# Fitting a helical minibinder to a DUF4136 protein

A tyrosine on a strand of the target faces the binder, with a phenylalanine two positions along and charged loops around them. The target is a DUF4136 domain-containing protein from Cytophagales, possibly just one domain of it, and the binder is a 77-residue design that meets it with two helices.

Target sequence: MKKILSLFLLCFLALSCSEKLYVTSDQEKDIDFTQYESFAWAEGQEKPDKSNPMFDNELNRKRIMEAVEAEMEILGIKKKTGTPDLILDFHIVIDQKISSLTHNDYPYDVKYWSEYQAESYTFNQGSIVIHMVDNQKELLVWQGIGSKTLNDVPPKDAEERIKKGVKAIMAKFPTAKK

Starting binder: MSEEEKKKLKEELWEEHEEALDDYIELFQKAKELIKKIKESPAMSDEQKKEAINAIIKIVKTSLESIKELKKIIKEL

A model of the two together, with the target as the first chain:
């Protein structure tokens, strides 16, 4: 018993060494992404949405923009005034998520069993959504999303987490090196 | 314990809570998938399905209670 419990704890610690960042991307078909050499931000990207000021604020928006600019430079896509190839925007999305066990999860009618009443737990998920629009076509050609669970307090290492998150999102861009 | 030591402990416990919450969300998602497969199994009797699903639900609820207790401890510091 105690040896088995210790082995479980050791495995649990090994698994807890990884940060769970969920990254997805989507792209328009039949686009040659190697054609893009310049970008600019859409207007107002530095201005936060007031709904979630703990996470969406001027400090974090500046951190995201700087991280994206660094990754775009790595891709060989330079920030440009005038007529850029790509127009970028981003969104900070804070969703309240629910983990819920309902009557439909049981193989029989447990609605009248007090110990099996529906149980729910709410938690927050934060996402950064990056859009890239082909300026000439006025067409969204690429989207990257990074998502992570959030505590009730801001993380002390917010800048480093943002850099890592943006790097992971941008690694999904079609011309990104593995 | 000094206020500085208490603050540092809270920060460490919040990191542990974040990791535990990530693990719970993954457990919950896997549990929902497994419950669905058990319900749809032609190889299991109704009694086998009931027993397996109840065990899975108990595991999920126990994990959730642990996360709630950790958060309570952090907030009481």
């Amino acid at each position: 018993m105690k040896k088995i419990l210790s082995l479980f704890l050791l495995c649990f610690l090994a698994l807890s060494c990884s940060e769970k960042l969920y990254v997805t991307s989507d792209q328009e078909k039949d686009i040659d992404f190697t054609q893009y050499e310049s970008f600019a931000w859409a207007e107002g990207q530095e201005k936060p949405d007031k709904s979630n000021p703990m996470f969406d604020n001027e400090l974090n928006r500046k951190r995201i923009m700087e991280a994206v600019e660094a990754e775009m430079e790595i891709l060989g896509i330079k920030k440009k005034t005038g007529t850029p190839d790509l127009i970028l925007d981003f969104h900070i999305v804070i969703d309240q998520k629910i983990s819920s066990l309902t009557h439909n999860d049981y193989p029989y009618d447990v609605k009248y069993w007090s110990e099996y009443q529906a149980e729910s737990y709410t938690f927050n998920q934060g996402s950064i959504v990056i859009h890239m629009v082909d300026n000439q076509k006025e067409l969204l050609v690429w989207q990257g999303i990074g998502s992570k669970t959030l505590n009730d307090v801001p993380p002390k290492d917010a800048e480093e987490r943002i850099k890592k998150g943006v790097k992971a999102i941008m690694a999904k861009f079609p011309t990104a090196k593995k | 314990m000094s206020e500085e030591e208490k603050k540092k402990l809270k920060e460490e416990l919040w990191e542990e809570h974040e990791e535990a919450l990530d693990d719970y969300i993954e457990l919950f998602q896997k549990a929902k998938e497994l419950i669905k497969k058990i319900k749809e199994s032609p190889a299991m009797s109704d009694e086998q399905k009931k027993e397996a699903i109840n065990a899975i639900i108990k595991i999920v609820k126990t994990s959730l209670e642990s996360i709630k207790e950790l958060k309570k401890i952090i907030k009481e510091l």

All structures and outcomes here come from computation, not measurement. Each variant mutates the template, meaning the best binder so far.

## 1. What follows from Glu11 to Tyr, Leu21 to Trp and Asn54 to Phe?

Prediction: The effect is strongly negative, and the template stays. Glu11 originally forms a salt bridge with target Lys156, Leu21 lies against target Phe123 and Thr149, and Asn54 meets target Tyr116. The variant cannot be placed reliably. The new rings may crowd the interface, but none can be singled out.

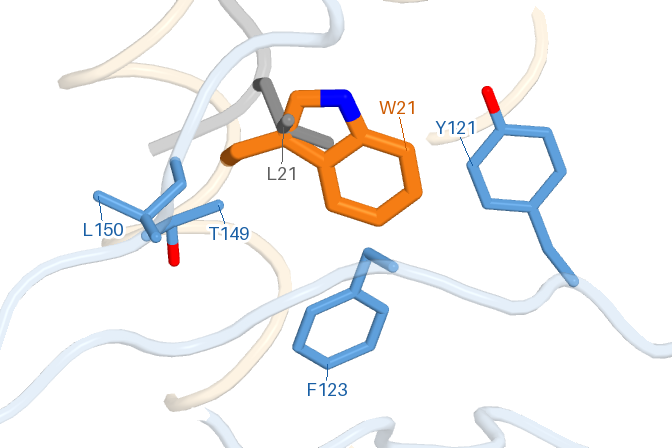
Leu21 to Trp near target Tyr121, Phe123 and Thr149, with the old side chain gray, the new one orange and target residues blue. The close-ups each come from a single predicted structure, whose polar contacts are dashed; a bond that most other predictions lack is treated as absent in the text.

## 2. How do Leu21 to Ile and Leu64 to Trp fare?

Prediction: A weaker binder is expected, so neither is kept. The leucines cover target Phe123 and Thr149, and Glu119 and Tyr121, respectively. The variant's position is uncertain, so a poor fit of the branched or enlarged side chain is only a possibility.

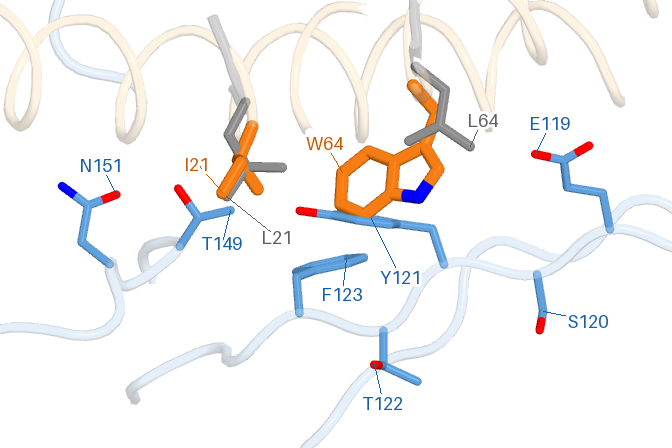
Leu64 to Trp and Leu21 to Ile, laid onto the earlier pose, near target Glu119, Tyr121 and Phe123.

## 3. What does Lys50 to Ile do?

Prediction: The effect is about neutral, and the template stays. Isoleucine keeps lysine's contact with target Trp113 and adds target Tyr108, which also hydrogen-bonds to binder Asp46. These extra contacts bring no evident benefit.

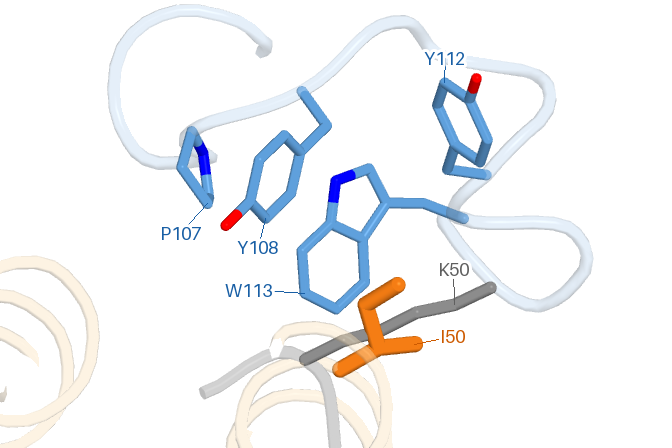
Lys50 to Ile near target Tyr108 and Trp113.

## 4. What about Asn54 to Lys?

Prediction: It is roughly level by the score and is not adopted. The side chain trades target Tyr116 for Trp113, perhaps an even exchange of aromatic partners, although binder Lys32 and Leu64 lose some contact.

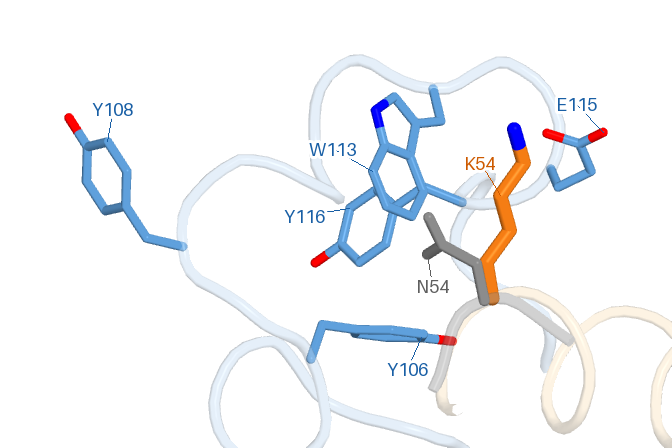
Asn54 to Lys near target Trp113 and Tyr116.

## 5. How does the complex respond to Glu18 to Asp?

Prediction: This mutation is predicted to destabilize it greatly and is dropped. Glu18 forms salt bridges with target Lys148 and Arg161, close to the negative target Glu19. Aspartate keeps the charge but is one carbon shorter, which might place it awkwardly. No dependable structure emerges to test that idea.

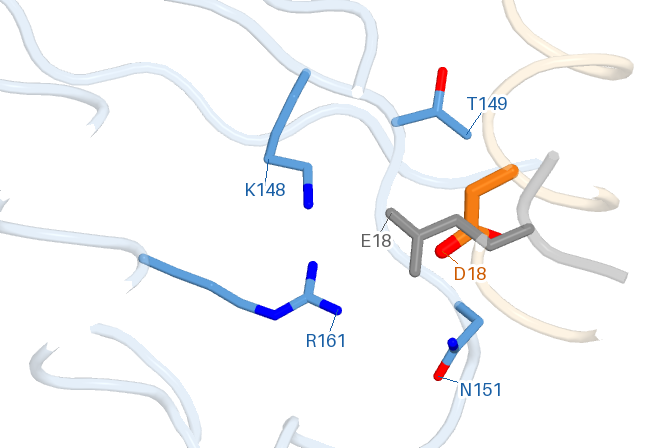
Glu18 to Asp near target Lys148 and Arg161.

## 6. What comes of Asn54 to Glu?

Prediction: The effect is positive, and this variant becomes the template. Where asparagine rests against target Tyr116, glutamate lies against target Tyr108 and hydrogen-bonds to it. Its longer reach and a carboxylate suited to a tyrosine hydroxyl may explain the gain.

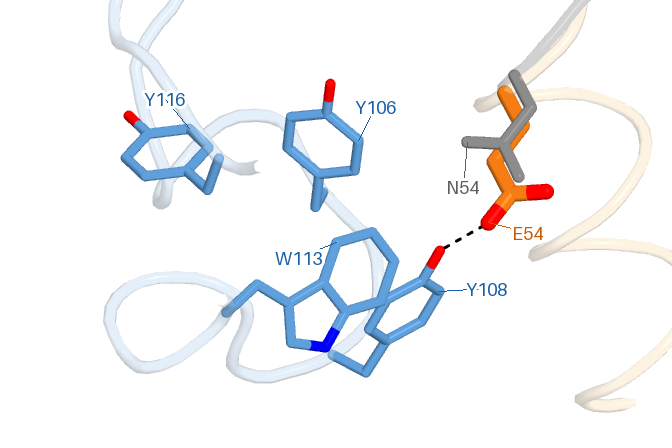
Asn54 to Glu near target Tyr108 and Tyr116.

## 7. How do Phe28 to Val, Lys30 to Phe and Leu64 to Val fare?

Prediction: The variant is superior by the score, and all three carry forward. Phe28 spans target Ser99, Ser100 and Leu101, whereas Val28 meets only Ser100. Val64 retains target Glu119 and Tyr121, and position 30 has no lasting target contact before or after.

The binder shifts, bringing its His17 onto target Tyr121 with a hydrogen bond and its Trp14 onto target Asp152, while its Tyr24 loses a hydrogen bond to target Ser99. Smaller side chains may let the helices settle differently, though no mutation is isolated.

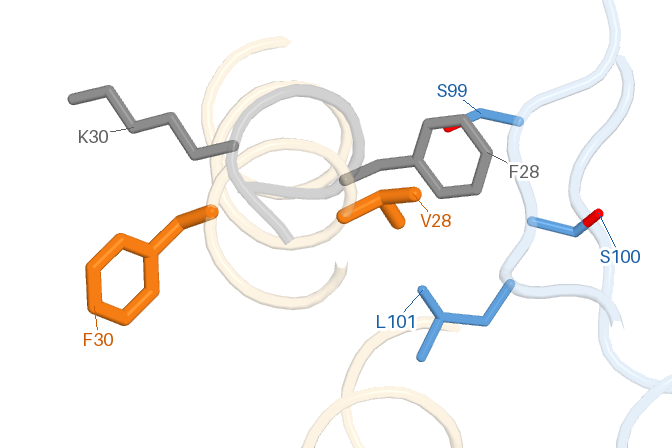
Phe28 to Val and Lys30 to Phe, with target Ser99, Ser100 and Leu101.

## 8. What follows from Glu19 to Ile and Lys71 to Arg?

Prediction: A stronger binder is expected, and it becomes the template. Binder position 19 makes no steady target contact in either form. Arg71 keeps lysine's salt bridge to target Asp152, lies against target Tyr121, and hydrogen-bonds to both that tyrosine and the backbone of target Thr122. Its broad guanidinium group can serve several partners, a plausible source of the gain, though Ile19 may contribute.

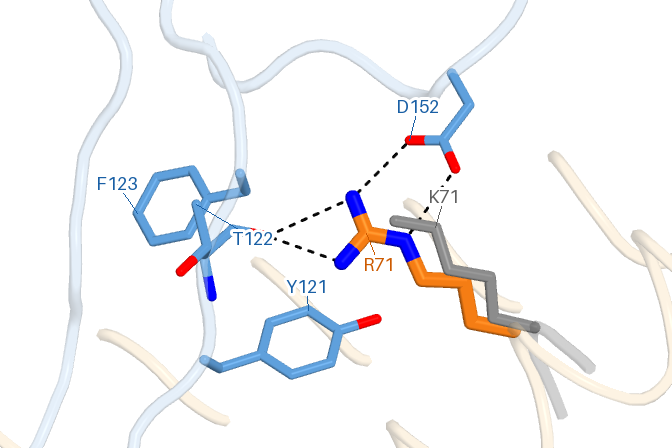
Lys71 to Arg near target Tyr121, Thr122 and Asp152.

## 9. What do Val28 to Ala and Lys32 to Ser do?

Prediction: The pair is far inferior by the score and is discarded. Val28 sits against target Ser100, while alanine only grazes target Ser99 and Leu101. Lys32 bonds to the backbone of target Ser100 and lies along Leu101 and Asp105, while serine offers just a hydrogen bond to Asp105. Together, the shorter side chains probably leave this patch underfilled.

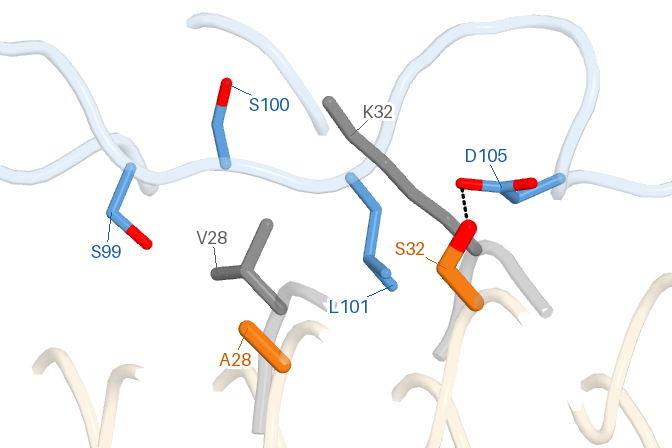
Lys32 to Ser and Val28 to Ala near target Ser100, Leu101 and Asp105.

## 10. What happens with Glu18 to Lys?

Prediction: Expected binding is about unchanged, and the template stays. Reversing the charge removes the bridges to target Lys148 and Arg161, but lysine pairs with target Glu19 and hydrogen-bonds to target Thr149. Binder Glu15 takes over target Arg161, so the new pairings may offset the lost ones.

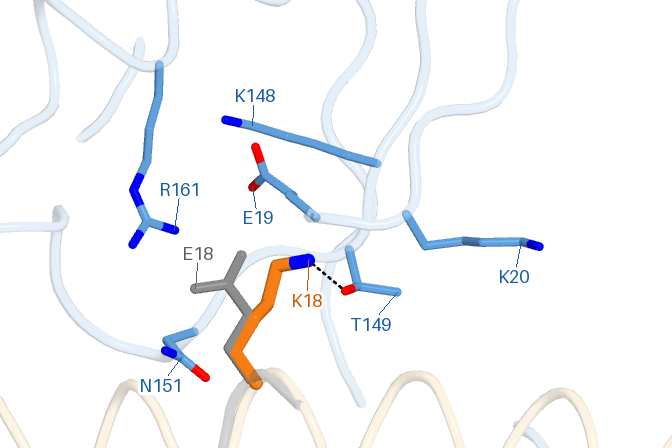
Glu18 to Lys near target Glu19, Thr149 and Arg161.

## 11. How about Trp14 to His and Lys75 to His?

Prediction: The effect is strongly negative, so neither is kept. His14 preserves the backbone hydrogen bond to target Asn151 and contact with Val153, but lacks tryptophan's packing against target Asn151 and Asp152. His75 loses lysine's salt bridge to that same Asp152. Both mutations withdraw contacts from one loop, and either could be responsible.

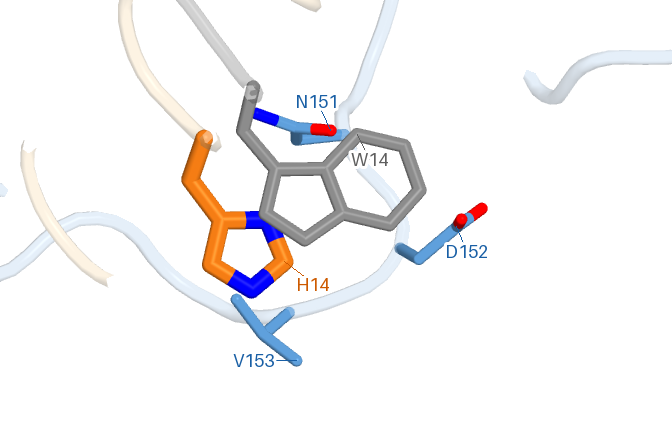
Trp14 to His near target Asn151, Asp152 and Val153.

## 12. What comes of Lys61 to Gln?

Prediction: The variant roughly ties with the template, which stays. Lysine only brushes target Glu115, Gln117 and Glu119, and glutamine is similarly loose beside target Tyr116 and Gln117. The charge here seems to matter little.

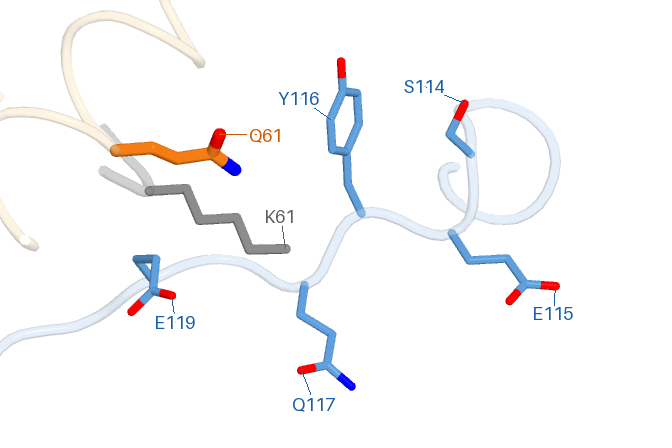
Lys61 to Gln near target Glu115, Tyr116 and Gln117.

## 13. What happens with Lys61 to Arg and Ile67 to Tyr?

Prediction: A much weaker binder is expected, and both are dropped. Lys61 is peripheral, whereas Ile67 rests on target Tyr121. A new ring might crowd that tyrosine, but the variant yields no trustworthy arrangement, and arginine's part is unknown.

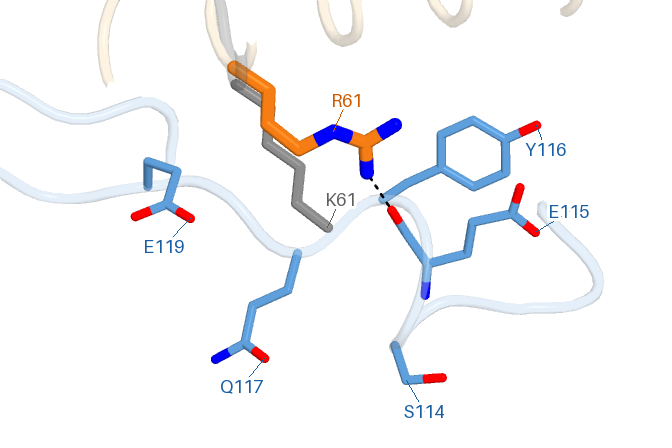
Lys61 to Arg near target Glu115, Gln117 and Glu119.

## 14. How do Leu21 to Phe, Glu54 to Ala and Glu65 to Leu fare?

Prediction: They are predicted to destabilize the complex greatly, so the template stays. Phe21 keeps leucine's partners, target Tyr121, Phe123 and Thr149. Glu54 by now only skims target Tyr116, and alanine meets target Tyr112. Leu65 replaces a like-charge approach to target Glu119 with packing. Binder Arg71 loses its bond to the backbone of target Thr122, but the contacts do not clearly explain so large a decline.

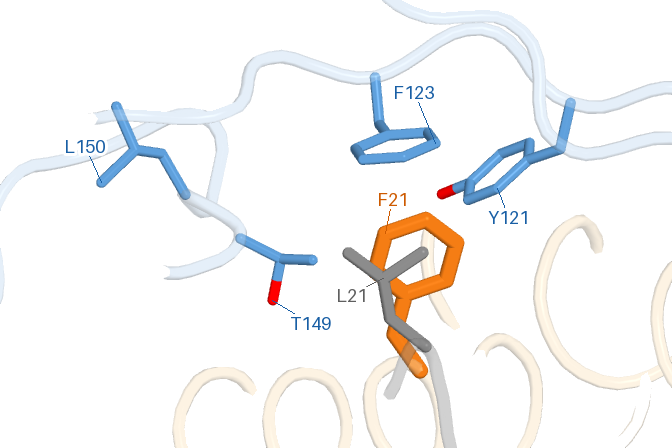
Leu21 to Phe near target Tyr121, Phe123 and Thr149.

## 15. What follows from Ile53 to Phe, Lys68 to Tyr and Arg71 to Thr?

Prediction: By the score this variant is far inferior, and it is set aside. Position 53 goes from grazing target Asp105 to resting on target Pro107 and Tyr108. Tyr68 retains target Ser120 and Tyr121 but forfeits the salt bridge to Glu119, and Thr71 keeps none of arginine's contacts. Losing positive charges beside acidic target residues probably outweighs the added packing.

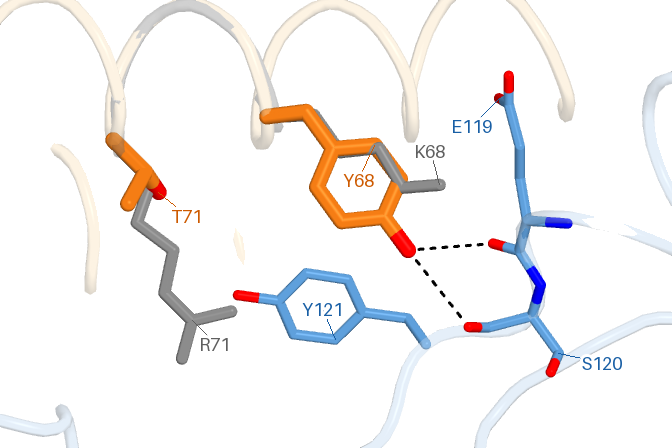
Lys68 to Tyr and Arg71 to Thr, with the old binder laid onto the new pose, near target Glu119, Ser120 and Tyr121.

## 16. What do Val28 to Asn, Val64 to Leu and Arg71 to Lys do?

Prediction: Their effect is strongly negative, and none carries forward. Asn28 replaces packing with hydrogen bonds to target Ser99 and the Ser100 backbone. Leu64 keeps valine's partners. Lys71 still bonds to target Tyr121 and Asp152, but loses the packing on that ring and the bond to target Thr122. Binder Tyr24 also leaves the ring, so poorer coverage of it may contribute.

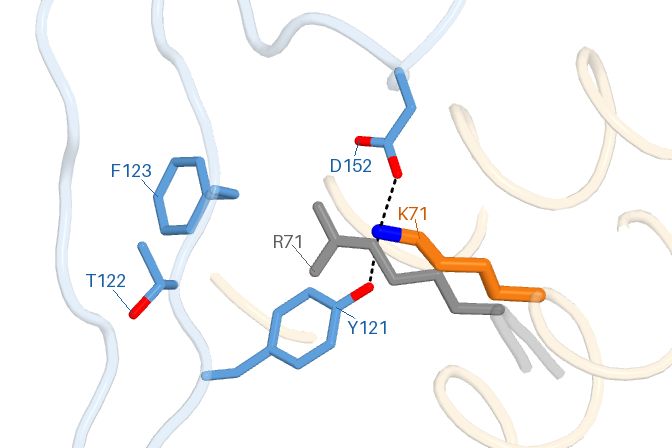
Arg71 to Lys near target Tyr121, Thr122 and Asp152.

## 17. How does the complex respond to Glu18 to Trp?

Prediction: Weaker binding is expected, and the template stays. Tryptophan spreads over target Lys148, Thr149, Asn151 and Arg161 and hydrogen-bonds to Thr149. Glutamate's salt bridges disappear, as does the one from binder Glu11 to target Lys156. A bulky ring may suit this polar patch poorly.

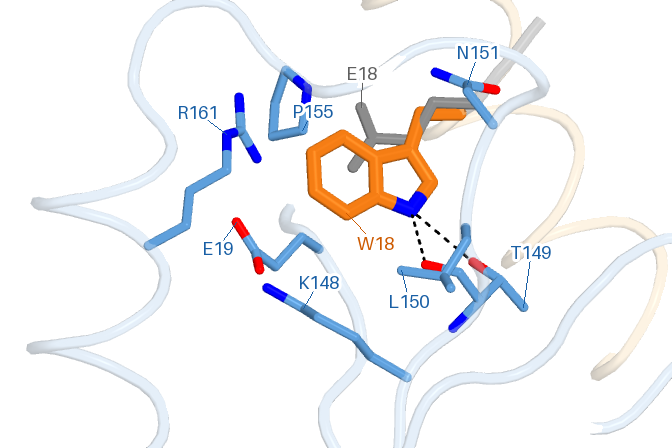
Glu18 to Trp near target Lys148, Thr149, Asn151 and Arg161.

## 18. What about Glu18 to His?

Prediction: The effect is about neutral, and the mutation is not adopted. Histidine gives up the salt bridges but hydrogen-bonds to target Thr149 and touches Asn151, while binder Glu15 pairs with target Arg161. As with lysine, the substitute contacts may compensate.

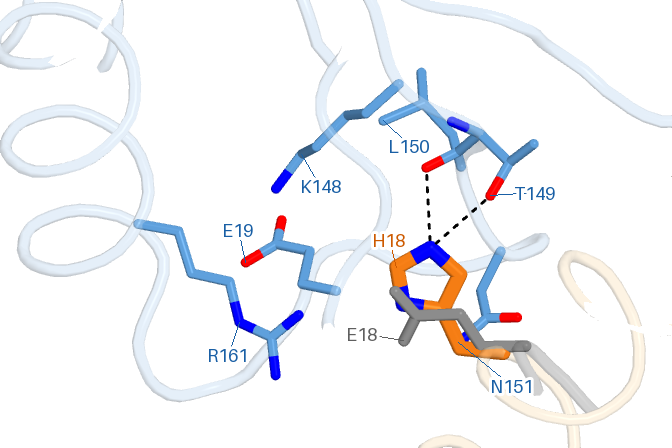
Glu18 to His near target Thr149, Asn151 and Arg161.

## The resulting design and what the target wants

The best design is variant 8, far superior to the start by the score, with a confidently predicted interface. It carries Glu19 to Ile, Phe28 to Val, Lys30 to Phe, Asn54 to Glu, Leu64 to Val and Lys71 to Arg.

Final binder: MSEEEKKKLKEELWEEHEIALDDYIELVQFAKELIKKIKESPAMSDEQKKEAIEAIIKIVKTSVESIKELRKIIKEL

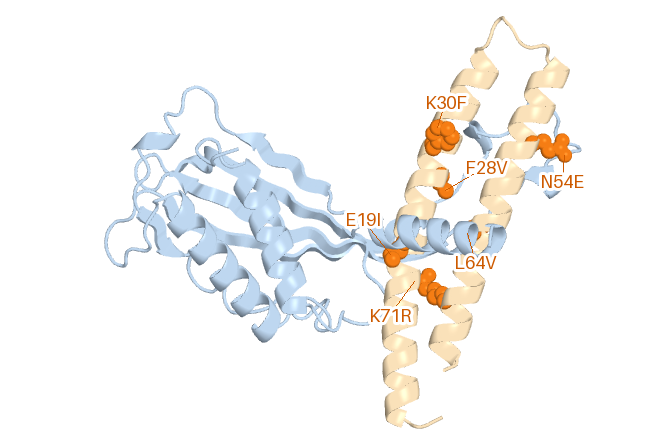
The whole final complex, with the target pale blue, the binder pale orange and side chains that differ from the start as orange spheres.

The predictions favor surrounding target Tyr121 with modest aliphatic side chains at binder positions 21, 64 and 67, bordered by binder His17, Tyr24, Lys68 and Arg71. They also favor positive charges facing the target's acids, with binder Lys68 at Glu119 and binder Arg71 and Lys75 at Asp152. On the flanks, binder Trp14 covers the target loop from Asn151 to Val153, binder Val28 and Lys32 fill the patch around target Ser100, and binder Asp22 and Glu26 pair with target Lys148 and Lys20.

Glutamate is favored at binder position 54, although its bond to target Tyr108 does not persist in the final model. Position 18 accepts glutamate, lysine or histidine but disfavors tryptophan and especially aspartate, while 50 tolerates isoleucine and 61 glutamine. On the less direct evidence of combined mutations, the predictions favor avoiding aromatic rings at 21, 64 and 67, shorter side chains at 14, 32, 71 and 75, and alanine or asparagine at 28.